Target, a Cro/Cl family transcriptional regulator from Burkholderiales: MKKSEAINILGGNISAAAKAIGVSYQAVAKWPDPLSPRIVDRVIAAQARMMRSSRRKPTLKEPTHA

Starting binder, a nanobody: EVQLVESGGGLVQAGGSLRLSCAASGFTISSHIMGWYRQAPGKQRVVVASIILGVYTEYSNSVKGRFTISRDNAKNTVYLQMNSLKPEDTAVYYCAKEIYYFRDGRIVRDTYWGQGTQVTVSS

Predicted complex (target, then binder):
């Protein structure tokens, strides 16, 4: 996984990605490219947490593209 | 342009099997949460299976042990194998591309939908 791809997945900027993972801005800024397997696992875990939380709150608005 | 094209729906007797396909273009399926949702007439669209970044799978309780989500990264395609079908599984099945991220202290969800494929399970 490329660093830029993971940052896009986590909100499109380093600050949003840091918040999603629970690390500092500087930690994300120093991520290797491509990402290490440990960092990829953290990206997967963050997406899973956000998915489960969002599904527990079905009133969240979502954009529709088609 | 993001496109999701479902196929493989049809009419099947109870106890039968179907395999749905979702061909994706404009993005890489392993970079997103891919999901299968279904919508029965007059009901809300609900998730039945998810595959998170091409690796981790989750299922609704109503389909666990009967349905299997999988993917083929070379074909950029997600599958739903549906076994032991019941009349209650009758619905339009939708493939979805999903991203979840934080913005201003809350979770934002972006979802792109396919056109859907009809599955009809007769008793």
């Amino acid at each position: 996984m490329k660093k830029s791809e993971a940052i896009n997945i986590l909100g499109g900027n380093i600050s949003a990605a840091a918040k999603a993972i629970g690390v500092s801005y500087q930690a994300v800024a120093k991520w290797p490219d491509p990402l290490s397997p440990r960092i990829v696992d953290r990206v997967i875990a963050a997406q899973a947490r956000m998915m489960r939380s969002s599904r527990r709150k079905p009133t969240l608005k979502e954009p529709t593209h088609a | 342009e993001v496109q999701l094209v479902e196929s493989g729906g049809g009419l099947v007797q109870a106890g039968g099997s179907l395999r749905l396909s979702c061909a994706a273009s404009g993005f890489t399926i392993s970079s997103h949460i891919m999901g299968w949702y279904r919508q029965a007439p007059g009901k809300q669209r609900v998730v039945v299976a998810s595959i998170i970044l091409g690796v981790y799978t989750e299922y609704s309780n109503s389909v666990k042990g009967r349905f299997t989500i999988s993917r083929d990264n070379a074909k950029n395609t997600v599958y739903l194998q549906m076994n032991s079908l019941k009349p209650e599984d009758t619905a339009v099945y939708y493939c979805a591309k999903e991203i979840y991220y934080f913005r201003d202290g809350r979770i934002v969800r972006d979802t792109y939908w396919g056109q859907g494929t009809q599955v009809t399970v007769s008793s």

The site centres on a helical stretch of the target from I44 to R55, with the region around I9 alongside. It offers nonpolar side chains, including M50 and M51, next to the positive charges of R52 and R55. Residues are numbered sequentially along each chain, without an antibody numbering scheme. All structures and changes in binding here are computed predictions rather than measurements. Each mutant is compared with its parent, the best design so far.

## Mutant 1

Problem: What does D110S, which removes a negative charge from CDR3, do?

Solution: Predicted affinity is about the same, so the parent stays. The binder shifts on the target, but neither aspartate nor serine makes a lasting contact.

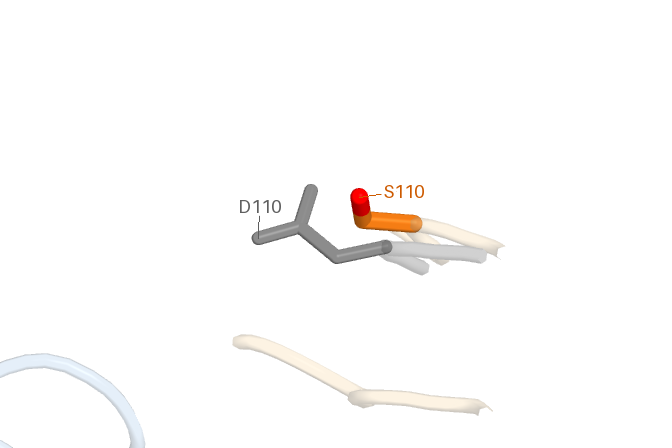
D110S, with the old side chain gray and the new one orange; target residues, blue in close-ups, are too distant to appear. Throughout, dashed lines are the polar contacts of just the one model drawn; the text counts only contacts that most of the models share.

## Mutant 2

Problem: How does Y100F, which deletes a hydroxyl in CDR3, fare?

Solution: Computed binding holds level, and Y100 stays. Phenylalanine still lies against target M50, M51 and S54, though the backbone hydrogen bond to target Q47 is lost. The ring seems to matter more than the hydroxyl.

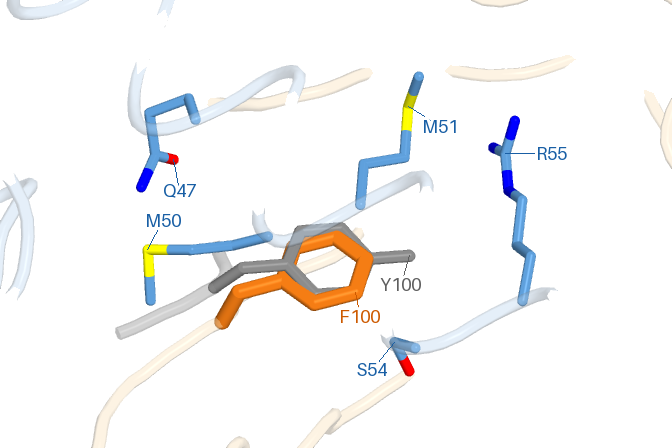
Y100F beside target Q47, M50, M51 and S54.

## Mutant 3

Problem: F102L trades a CDR3 ring for a smaller, branched side chain. What follows?

Solution: Predicted affinity rises, making this the new parent. Leucine gives up target K19 and A20, keeps M50, and forms a backbone-to-backbone hydrogen bond with target I9. As the binder shifts, its Y101 reaches target N8 and I9 and its L53 reaches target D41, while its V55 leaves target I44. The smaller side chain may let the loop settle closer to I9.

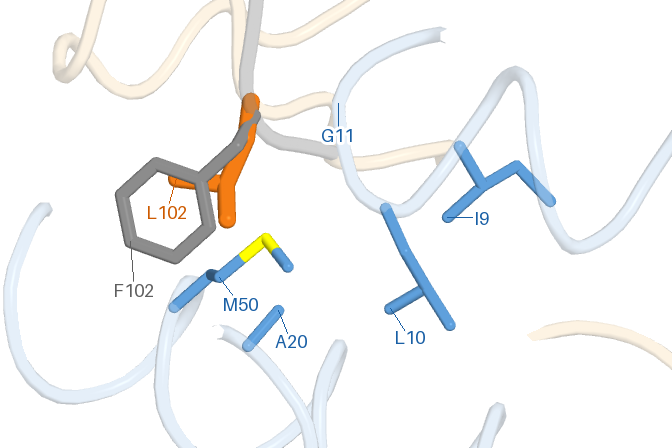
F102L among target I9, L10, A20 and M50.

## Mutant 4

Problem: What happens when R109S removes a positive charge from CDR3?

Solution: Predicted binding is weaker, and the replacement is dropped. Neither residue steadily touches the target, so the effect may be indirect: the binder moves, and its R103 stops resting against target N8.

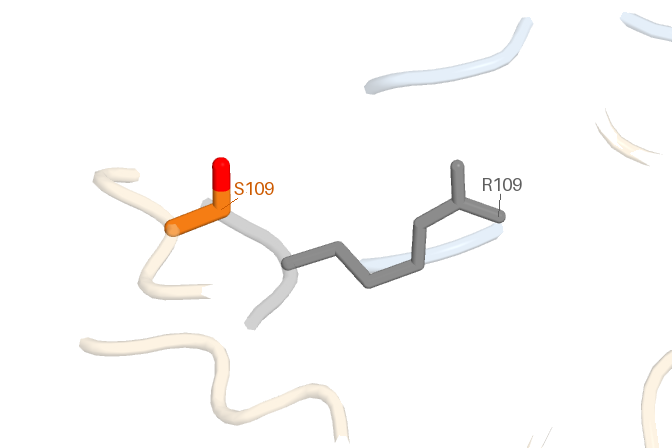
R109S, with no target residue near enough to draw.

## Mutant 5

Problem: How do the neighbouring CDR3 replacements L102Y+R103S fare?

Solution: Computed binding goes down sharply, so the parent stays. In the parent, L102 hydrogen-bonds to target I9, and R103 to target N8. The mutant cannot be placed reliably, so its contacts are unknown. Either tyrosine's bulk or serine's short reach could be responsible.

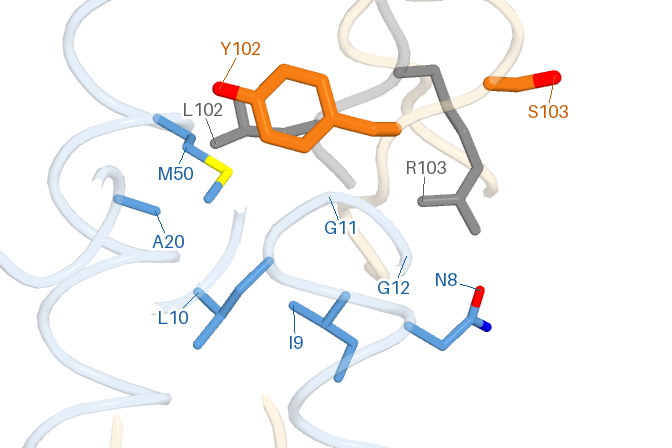
L102Y+R103S overlaid on the parent's pose, near target N8, I9 and M50.

## Mutant 6

Problem: What does S50Y+I107L, spanning CDR2 and CDR3, do?

Solution: Predicted affinity falls steeply, and neither replacement is kept. The parent's S50 hydrogen-bonds to target R55, and its I107 touches target M50. No dependable bound arrangement emerges for the mutant. Tyrosine may crowd the space serine occupies, but the replacements cannot be judged separately.

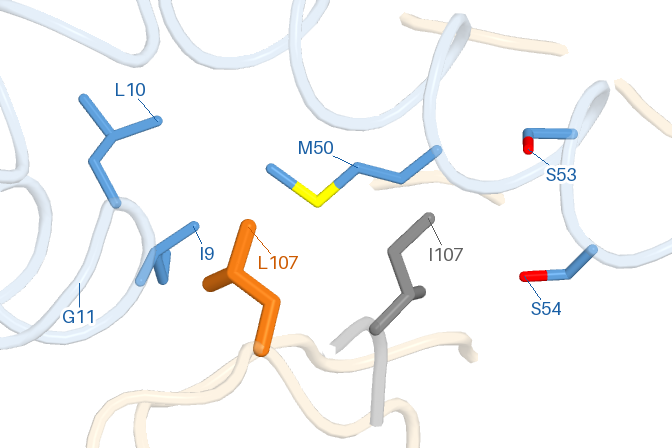
I107L overlaid on the parent's pose, near target M50, S53 and S54.

## Mutant 7

Problem: I52V trims a CDR2 side chain by one carbon. What is the result?

Solution: Predicted binding is stronger, and V52 is carried forward. Isoleucine touches target A48 and M51, whereas valine touches only A48. It may fit more comfortably against the helix, though the contacts alone do not explain the gain.

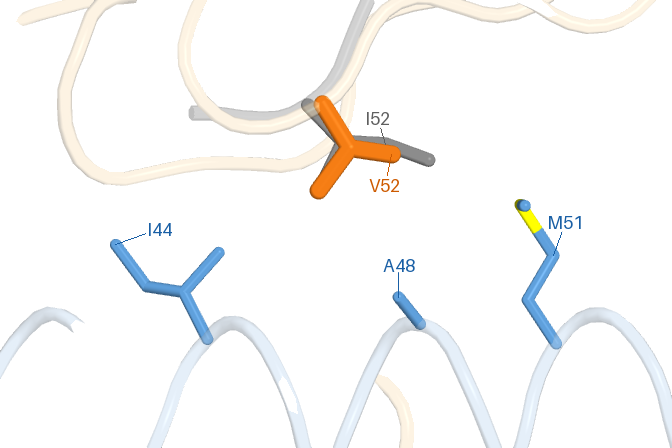
I52V facing target I44, A48 and M51.

## Mutant 8

Problem: How does V52I+L102Y, enlarging residues in CDR2 and CDR3, compare?

Solution: Computed binding goes far down, and the parent stays. Binder I52 regains target M51. Y102 keeps target M50 and reaches A20, but loses L10 and the backbone bond to I9 as the binder shifts. Undoing I52V presumably accounts for part of the loss, and its size suggests that the ring at 102 adds to it.

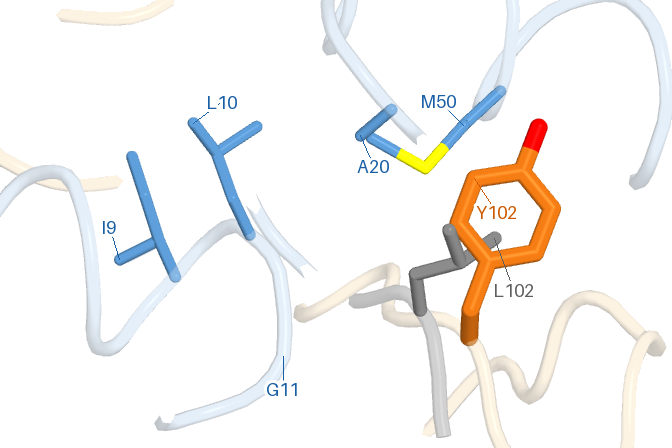
L102Y beside target I9, L10, A20 and M50.

## Mutant 9

Problem: What comes of putting proline into CDR2 with V52P?

Solution: Predicted binding is much weaker, so V52 stays. Proline touches target M51 instead of A48. Binder L53 loses target D41, and binder R103 loses a hydrogen bond to target N8. Proline's constrained backbone may reshape the loop and displace the binder.

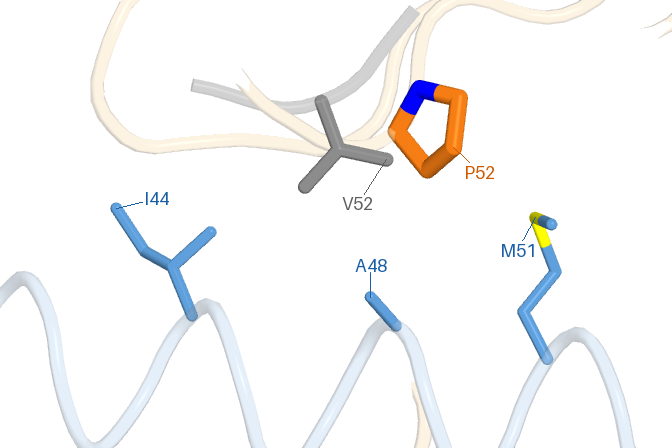
V52P facing target I44, A48 and M51.

## Mutant 10

Problem: Y101W enlarges a CDR3 ring. How does it fare?

Solution: Predicted affinity falls, and Y101 is retained. Both rings lie against target N8 and I9, so the contacts leave the loss unexplained.

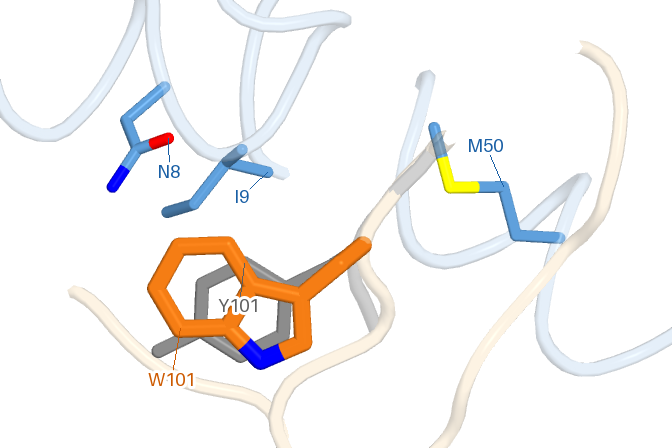
Y101W near target N8, I9 and M50.

## Mutant 11

Problem: What happens when E98W swaps a CDR3 acid for a large aromatic residue?

Solution: Computed binding goes down steeply, and the mutant is set aside. Binder E98 forms a salt bridge with target R55, which tryptophan cannot do. With no reliable placement for the mutant, lost charge and added bulk are both plausible causes.

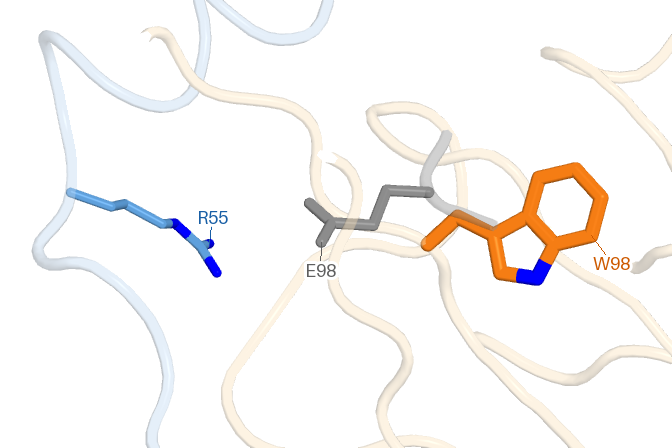
E98W overlaid on the parent's pose, beside target R55.

## Mutant 12

Problem: What about E98Q, which is neutral but similar in size?

Solution: Predicted binding is weaker, so E98 stays. Glutamine only grazes target Q47 and R55, and the salt bridge is gone. This suggests that the charge itself matters, and that tryptophan's bulk carries a further cost.

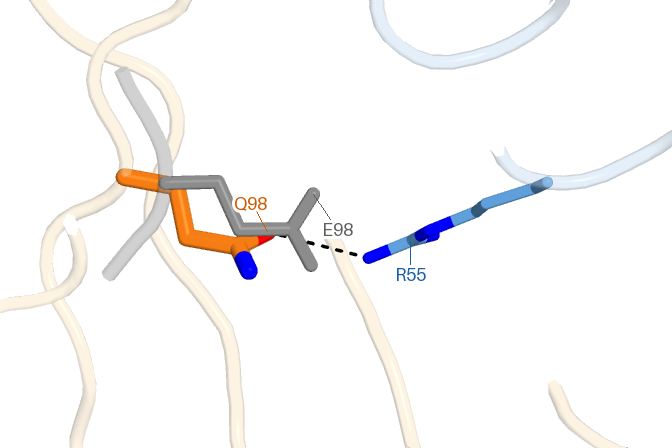
E98Q beside target R55.

## Mutant 13

Problem: How does R109I+Y112W, late in CDR3, compare?

Solution: Predicted affinity rises, and both replacements enter the parent. I109 brushes target S54, where arginine has no lasting contact, and neither residue at 112 steadily meets the target. Binder E58 also gains contact with target M51. These small changes do not clearly explain the gain or assign it to either replacement.

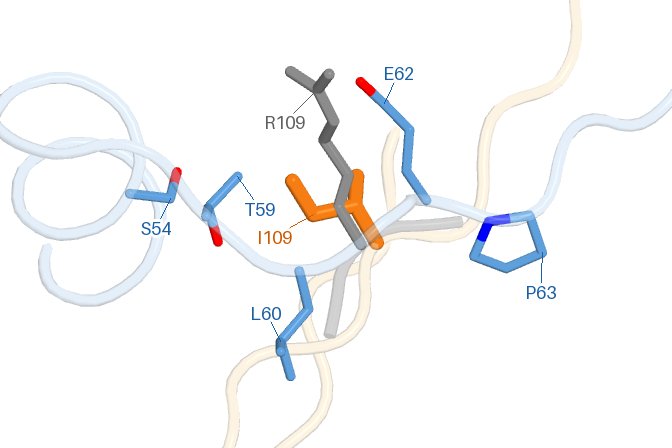
R109I near target S54, T59, L60, E62 and P63.

## Mutant 14

Problem: What does Y100L, exchanging a CDR3 ring for an aliphatic side chain, do?

Solution: Predicted binding is far weaker, and Y100 stays. Leucine keeps the backbone hydrogen bond to target Q47 and still touches M50 and M51, but no longer lies against Q47. Since phenylalanine is tolerated in the starting design, a broad, flat ring probably covers this surface better.

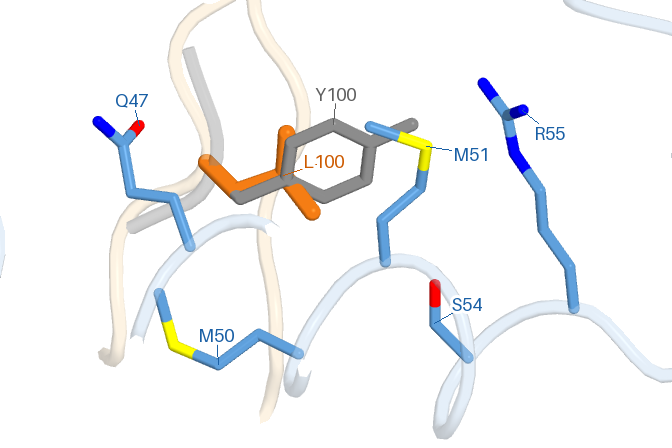
Y100L beside target Q47, M50 and M51.

## Mutant 15

Problem: L102I+I109L changes only side-chain branching in CDR3. What follows?

Solution: Computed binding goes down, and both are dropped. I102 keeps leucine's contacts and adds target G11, while L109 skims target E62 and P63 instead of S54. Binder Y101 and R103 both lose contacts with target N8. That may explain the loss, but either replacement could cause it.

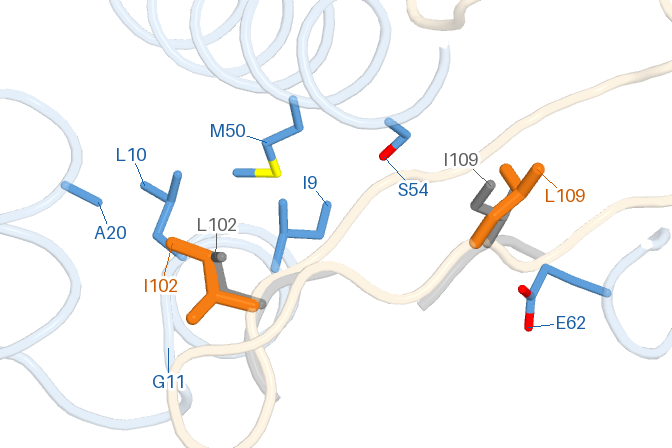
L102I+I109L with target I9, G11, M50, S54 and E62.

## Mutant 16

Problem: What is the effect of W112T, which shrinks the end residue of CDR3?

Solution: Predicted affinity is essentially unchanged, so the parent stays. Neither residue holds a target contact, although binder R103 rests less closely on target N8. Tryptophan appears dispensable here, which hints that R109I matters more in the earlier pair.

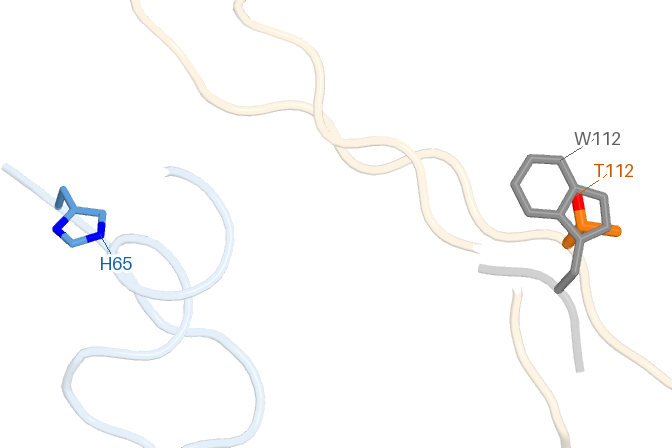
W112T near target H65.

## Mutant 17

Problem: How does I33Y, which puts a ring into CDR1, fare?

Solution: Predicted affinity falls sharply, and I33 is kept. Isoleucine touches target Q47 and M51, but tyrosine only M51. In CDR2, S50 loses target M51, V52 loses target A48, and Y56 loses its hydrogen bond to target R52. The larger ring may wedge that loop away from the helix, a cost that a new backbone bond from binder L102 to target G11 does not offset.

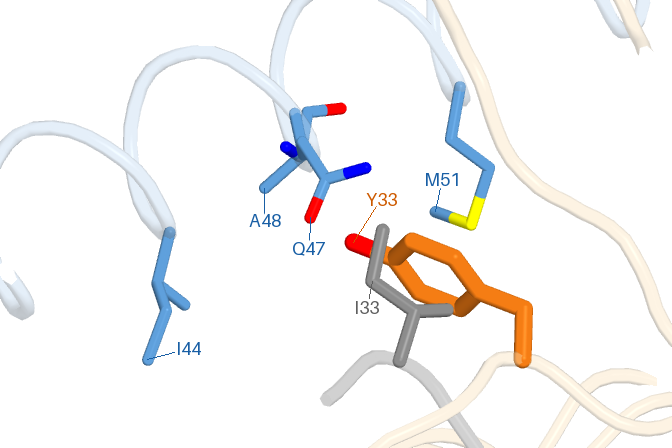
I33Y facing target I44, Q47, A48 and M51.

## The final design

The best design is mutant 13, carrying I52V+F102L+R109I+Y112W. Its predicted binding is far stronger than that of the starting nanobody.

Final sequence: EVQLVESGGGLVQAGGSLRLSCAASGFTISSHIMGWYRQAPGKQRVVVASIVLGVYTEYSNSVKGRFTISRDNAKNTVYLQMNSLKPEDTAVYYCAKEIYYLRDGRIVIDTWWGQGTQVTVSS

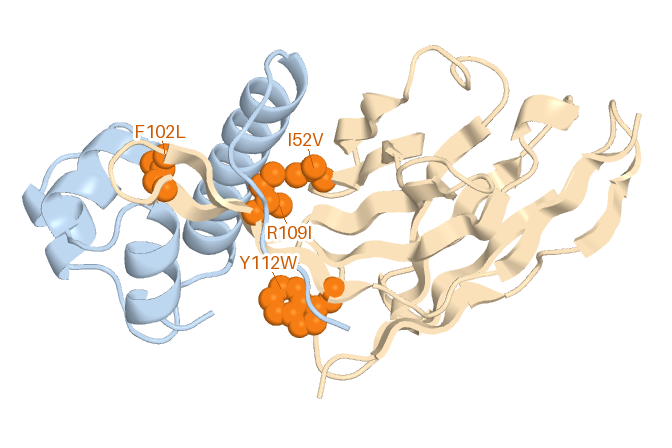
The final complex, with the target pale blue, the binder pale orange and the changed side chains as orange spheres.

Along the target helix, the predictions favor compact nonpolar binder residues: I33 against Q47 and M51, V52 against A48, L53 around I44, and I107 against M50. Binder position 100 is best served by an aromatic ring over the target's methionines. Target R55 calls for a negative charge at binder position 98, with binder E58 and S50 as further partners, while binder Y56 hydrogen-bonds to target R52.

Around target N8 and I9, the predictions favor binder Y101, L102 with its backbone hydrogen bond, and the polar contacts of R103. Isoleucine at 109 may help despite little contact, while 110 and 112 tolerate the small polar residues tried. The predictions argue against a neutral residue at 98, leucine at 100, proline at 52, tyrosine at 33, tryptophan at 101, serine at 109 and a ring at 102.